# Editing a nanobody against 6-carboxy-5,6,7,8-tetrahydropterin synthase

The target is 6-carboxy-5,6,7,8-tetrahydropterin synthase from Spirochaetaceae, and the binder is a 116-residue nanobody.

Target sequence: MINSASEVYMYFLKVESEFSAALYLSNCDDSYKGMHGHDFDVIVTLYSKELKDGMVYDYTQIKSSLNELAQSLDLVLLNDKPPFSELNPTVESIAKYFYDNLIEELEDLPIYEVEVIQTKGLSASFRPNV

Starting nanobody: EVQLVESGGGLVQAGGSLRLSCAASGSISSRYTMGWYRQAPGKQRVVVASIQSDGTTNYSNSVKGRFTISRDNAKNTVYLQMNSLKPEDTAVYYCWLLFGRRNFYWGQGTQVTVSS

Backbone model:
Amino acid sequence: MINSASEVYMYFLKVESEFSAALYLSNCDDSYKGMHGHDFDVIVTLYSKELKDGMVYDYTQIKSSLNELAQSLDLVLLNDKPPFSELNPTVESIAKYFYDNLIEELEDLPIYEVEVIQTKGLSASFRPNV
Amino acid sequence: EVQLVESGGGLVQAGGSLRLSCAASGSISSRYTMGWYRQAPGKQRVVVASIQSDGTTNYSNSVKGRFTISRDNAKNTVYLQMNSLKPEDTAVYYCWLLFGRRNFYWGQGTQVTVSS
């Protein structure tokens, strides 16, 4: 069966970055409406059935782009930057933000998942193919 | 360890001006962001203005054109020049500082009262 033959191995590559930012949430419980500072970790997982030069994606390109994007949010009040001037800067929306900017910058970027972690025990993921 | 000392609040007539200052003391990095938020009695906290290390400023719509934020990096001090004050600007004004992981600081607040 073609489906049985297509159950071959898949490679996954994880790259990480971090930033620290202030934010507030609108139209939420009172405990979230005040301005808070948070440390964020961002994990991007790429995937491919095949390797190019032994890699899922060029390590230098993805690491550099992820780090530059994270740095652009570092020490920022997120609510001042689009789209967060119109959209609450939640871990969910920040994950989507990273996805959107990375696929716009890097050609043929095979993102499986973008995960954003805020403080122990709170994280969200964006998966474009689920 | 890091402390923010706010000053410059007070009572002023509508149309008047005040200048708030916030000095950060202690060991901080050279790259930091400072700003102001305010809270009026019985109201929610609202952002006023911020200034980044590169001089980038942001203002809430309610204060654009009337308030100016500036910084003196040698003194680790941020200023808020408040012109054309309105009774609606009456609030406690809080300074804030952000300079890396786990380094978020808030001042004790300074009262600004604008009489009509």

The target's site includes strand residues S20 to A22 and G37 to D39, loop residues Y24, M35 and D74 to L77, and helix residue D80. Numbering is sequential along each chain, with no antibody scheme, and every edit is to the nanobody. All structures and effects here are computed predictions, plausible but untested by experiment.

## 1. S50R + N58R

This CDR2 pair is predicted to diminish binding relative to the starting design. Where S50 only grazes target D80, R50 forms a salt bridge, and R58 packs against D80 as N58 does. Binder R101, however, loses its backbone hydrogen bond to target S20. A new salt bridge does not guarantee a net gain.

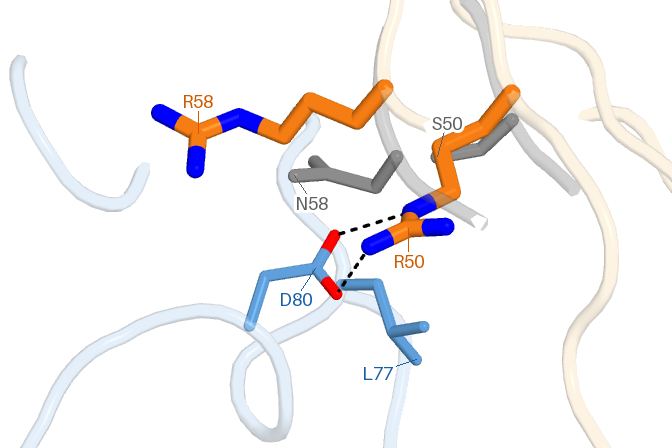
S50R + N58R near target L77 and D80, with old side chains in gray, new ones in orange and target residues in blue. Dashes in these pictures mark polar contacts in a single prediction; only those that persist from model to model count as bonds in the text.

## 2. S50T

With S50T alone, predicted affinity is higher. Threonine keeps serine's hydroxyl and adds a methyl group, which probably accounts for its new packing against the hydrophobic target L77. This mutant becomes the best design so far.

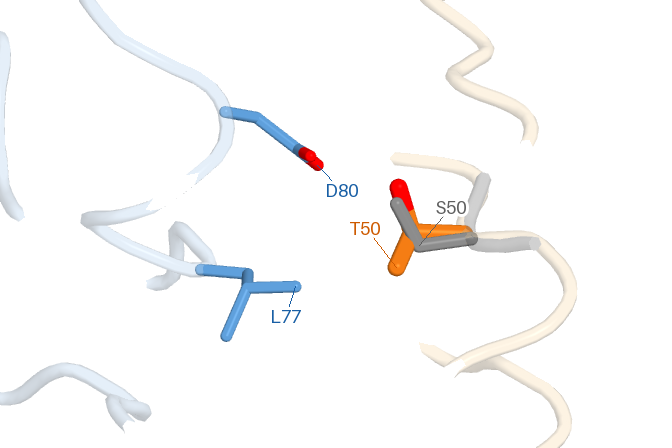
S50T beside target L77 and D80.

## 3. R31Y + L98M

Predicted affinity is lower for R31Y + L98M. In CDR1, tyrosine gives up arginine's salt bridge to target D74 and only brushes L75. In CDR3, M98 gains target A22 and V76 but leaves S20. The lost charge pair is a plausible cause, though neither edit is isolated.

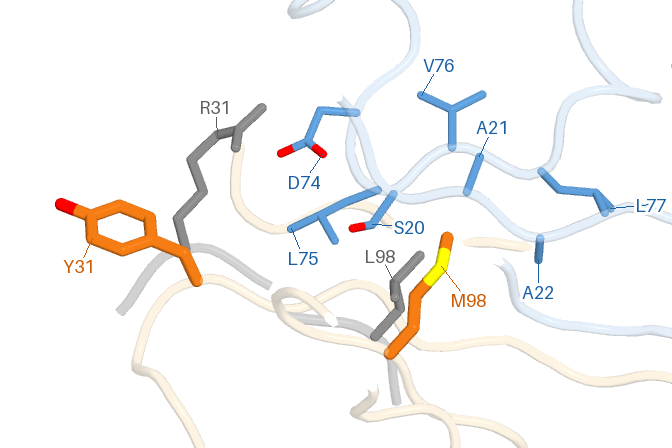
R31Y + L98M with target S20 to A22 and D74 to L77.

## 4. W96E + G100D

These CDR3 edits are predicted to diminish binding sharply, and the nanobody has no reliable placement. Beforehand, W96 packs on target M35 and G100 lies near S20, D39 and L75. Replacing a hydrophobic ring with a charge could be costly, as could placing aspartate near acidic D39.

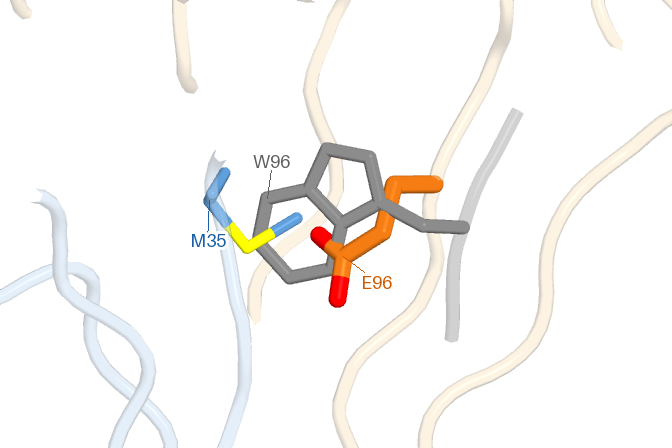
W96E beside target M35.

## 5. R31Y + L98W

Predicted affinity is far lower with this pair, and the binding arrangement becomes uncertain. R31Y again removes the charge that pairs with target D74. Since it also appears in the milder mutant 3, the extra damage suggests that tryptophan is too bulky for L98's place against target S20, A21 and L75.

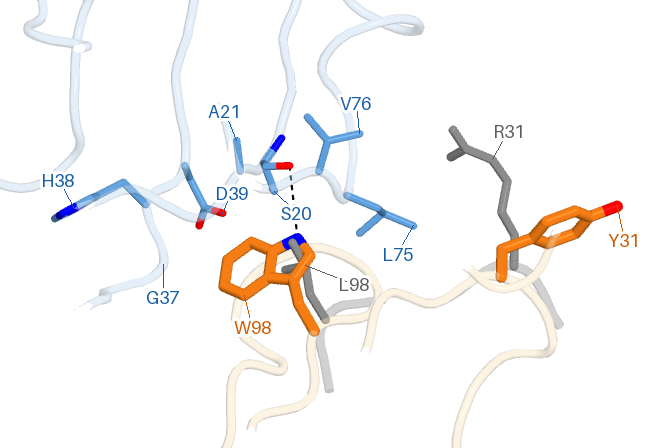
R31Y + L98W with target S20, A21, G37 to D39, L75 and V76.

## 6. L98F

L98F is predicted to boost binding. Phenylalanine keeps leucine's contacts with target S20, A21 and L75 and extends to A22 and G37. Its flat ring seems well sized to cover these small residues. Nearby, binder R101 loses its links to target E18 and S20 while gaining packing on H38 and T119. L98F joins S50T in the best design so far.

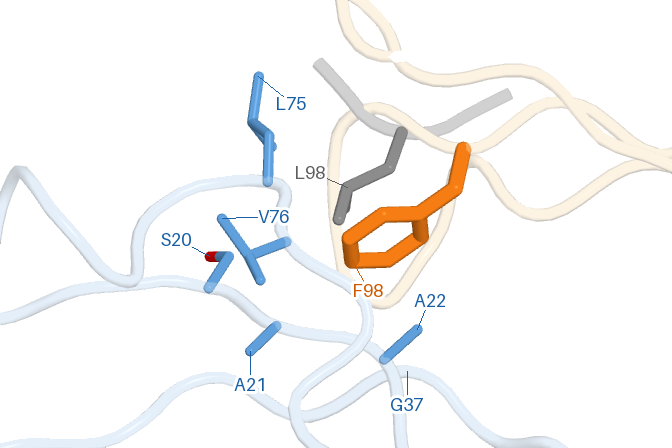
L98F among target S20 to A22, G37, L75 and V76.

## 7. Y32L

Predicted affinity is lower after this CDR1 edit. Y32 only skims target L75, and L32 makes no lasting contact. Binder F104 also loses its packing on target H36. The tyrosine may help support the binding loops, but its direct contact explains little.

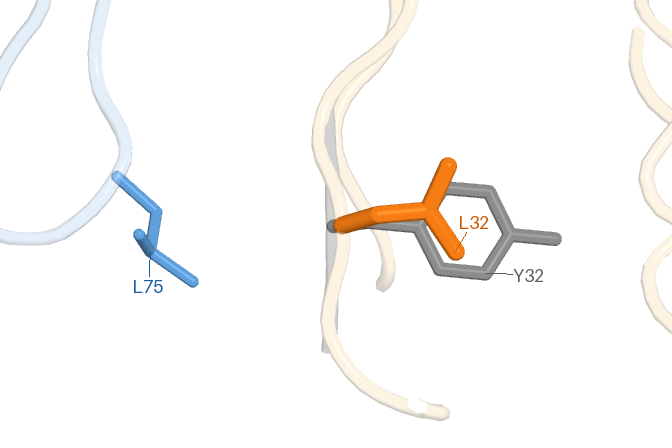
Y32L near target L75.

## 8. G100I

G100I alone is predicted to diminish binding greatly. Both residues touch target S20 and L75 only lightly, but neighboring binder R101 loses its packing on H38 and T119. CDR3 may need glycine's small size or backbone freedom here, which would also fit the result with G100D.

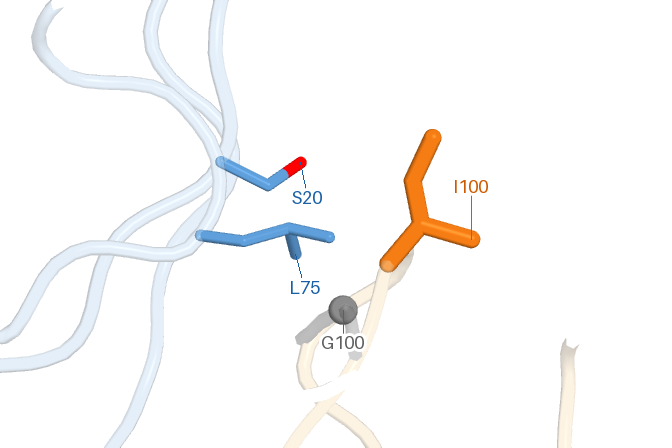
G100I near target S20 and L75.

## 9. R101G + R102K

For these CDR3 edits, predicted affinity is higher. R101's packing on target G37, H38, D39 and T119 gives way to a backbone hydrogen bond from G101 to D39. K102 grazes target K120, where R102 has no consistent contact, and binder Y37 gains packing on M35. Glycine may let the loop settle against the target strand, although the credit cannot be divided. Both edits are carried forward.

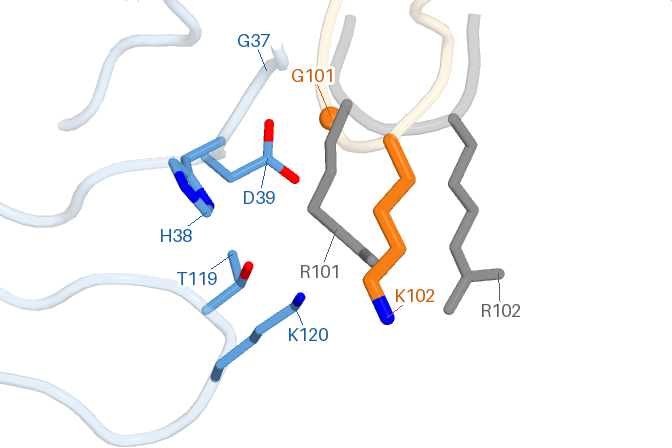
R101G + R102K with target G37 to D39, T119 and K120.

## 10. N58S

Predicted affinity is essentially unchanged by N58S. Serine packs against target D80 just as asparagine does, suggesting that either small polar residue serves. The best design so far keeps N58.

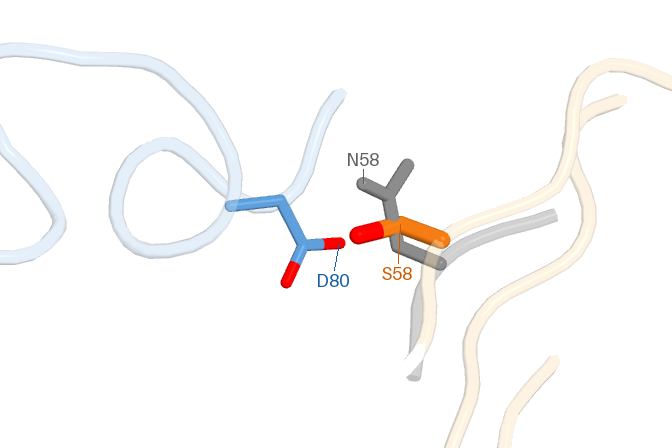
N58S beside target D80.

## 11. T33D + F99I

This combination is predicted to diminish binding severely, leaving no dependable model of the complex. Before the edits, T33 in CDR1 hydrogen-bonds to the backbone of target L75, which F99 in CDR3 only brushes. Aspartate may suit this largely hydrophobic spot poorly, but F99I could also contribute.

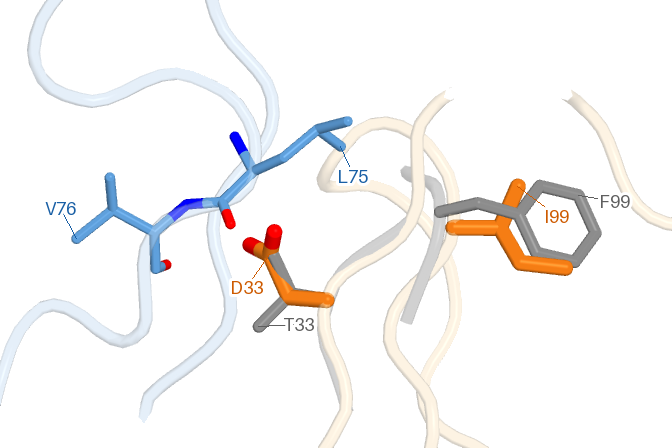
T33D + F99I near target L75 and V76, with the mutant laid onto the earlier design's pose.

## 12. T50H + W96V

Predicted affinity is much lower, and the mutant's position on the target is again uncertain. In the best design so far, T50 packs on target L77 and hydrogen-bonds to D80, while W96 covers M35 and L77. Histidine may crowd the first spot, and valine may leave a gap at the second.

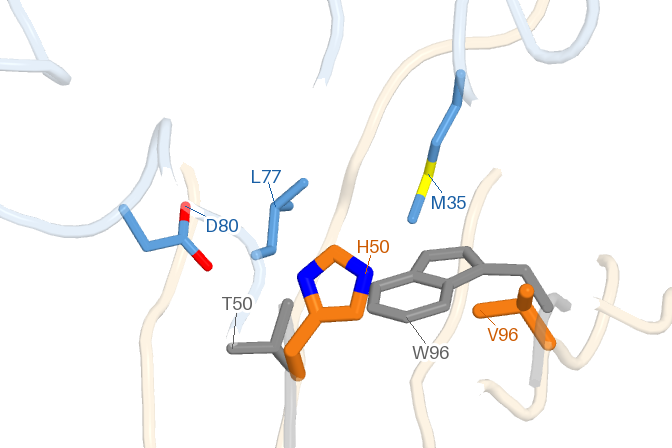
T50H + W96V with target M35, L77 and D80.

## 13. F99L + F104M

Together, these CDR3 edits are predicted to boost binding. L99 grazes target L75 as F99 does. M104 retains F104's packing on target M35 but gives up A22 and H36. Elsewhere, binder Y37 leaves M35 and G101 gains a backbone hydrogen bond to target S20. Slimmer side chains may let the loop seat better, though neither edit is tested alone. Both enter the best design so far.

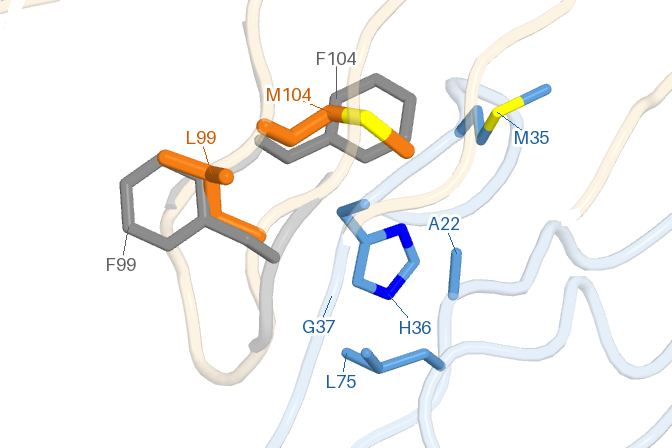
F99L + F104M with target A22, M35 to G37 and L75.

## 14. T33K + L99Q

With T33K + L99Q, predicted affinity is substantially lower. Binder K33 still hydrogen-bonds to the target L75 backbone, and Q99 still skims L75. The losses are elsewhere: binder V47 leaves target Y24, W96 leaves L77, and T50 loses its hydrogen bond to D80. A long, charged residue at 33 or a polar one at 99 may shift the whole binding face.

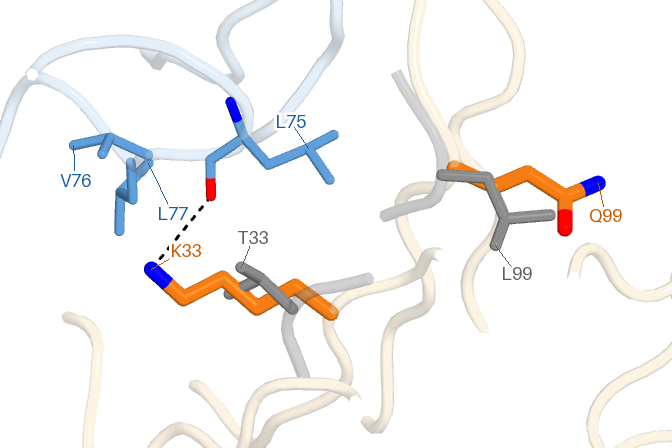
T33K + L99Q near target L75 to L77.

## 15. T50S + G101R

Restoring these starting residues is predicted to diminish binding strongly. S50 keeps the hydrogen bond to target D80 but loses packing on L77 and D80, consistent with mutant 2. R101 retains backbone bonds to target S20 and H38, while the one to D39 gives way to packing and a salt bridge. Other contacts appear too, including binder Y37 on target M35, so the contacts do not readily explain the size of the drop.

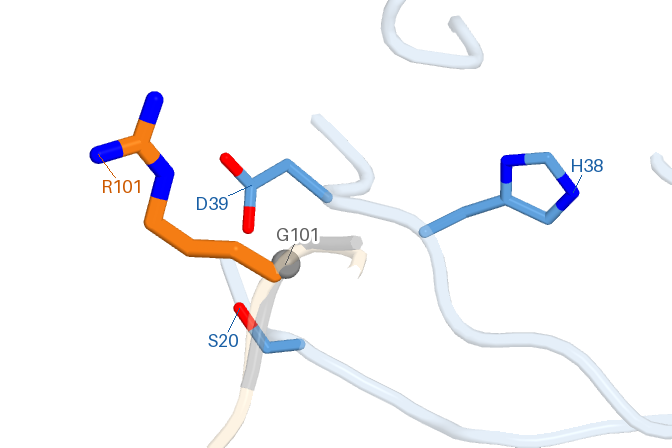
G101R with target S20, H38 and D39.

## What this target wants

The best design overall is mutant 13, carrying S50T + L98F + F99L + R101G + R102K + F104M. Its predicted affinity is far higher than that of the starting design, and its interface is modelled with confidence.

Final nanobody: EVQLVESGGGLVQAGGSLRLSCAASGSISSRYTMGWYRQAPGKQRVVVATIQSDGTTNYSNSVKGRFTISRDNAKNTVYLQMNSLKPEDTAVYYCWLFLGGKNMYWGQGTQVTVSS

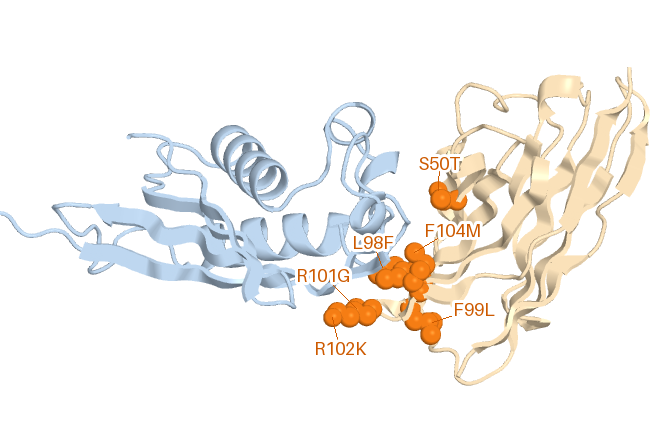
The final complex, with the target in pale blue, the binder in pale orange and side chains that differ from the start as orange spheres.

The predictions favor a hydrophobic center, with binder F98 against target S20 to A22, G37 and L75, W96 against M35 and L77, and V47 against Y24 and L77. Around it, binder R31 supplies a positive charge for target D74, T33 bonds to the L75 backbone, and T50 offers a methyl to L77 and a hydroxyl to D80. Position 58 accepts asparagine or serine.

In CDR3, the predictions favor glycine at 100 and a backbone at 101 that hydrogen-bonds to target S20, H38 and D39. G101 with K102, and L99 with M104, are supported only as pairs, and K102 sits near the like charge of target K120.

The predictions argue against replacing binder Y32 with leucine, adding bulk at 100 or going as large as tryptophan at 98. On evidence from paired edits only, they also discourage charges at 33 or 96, large residues at 50, and losing R31 or W96.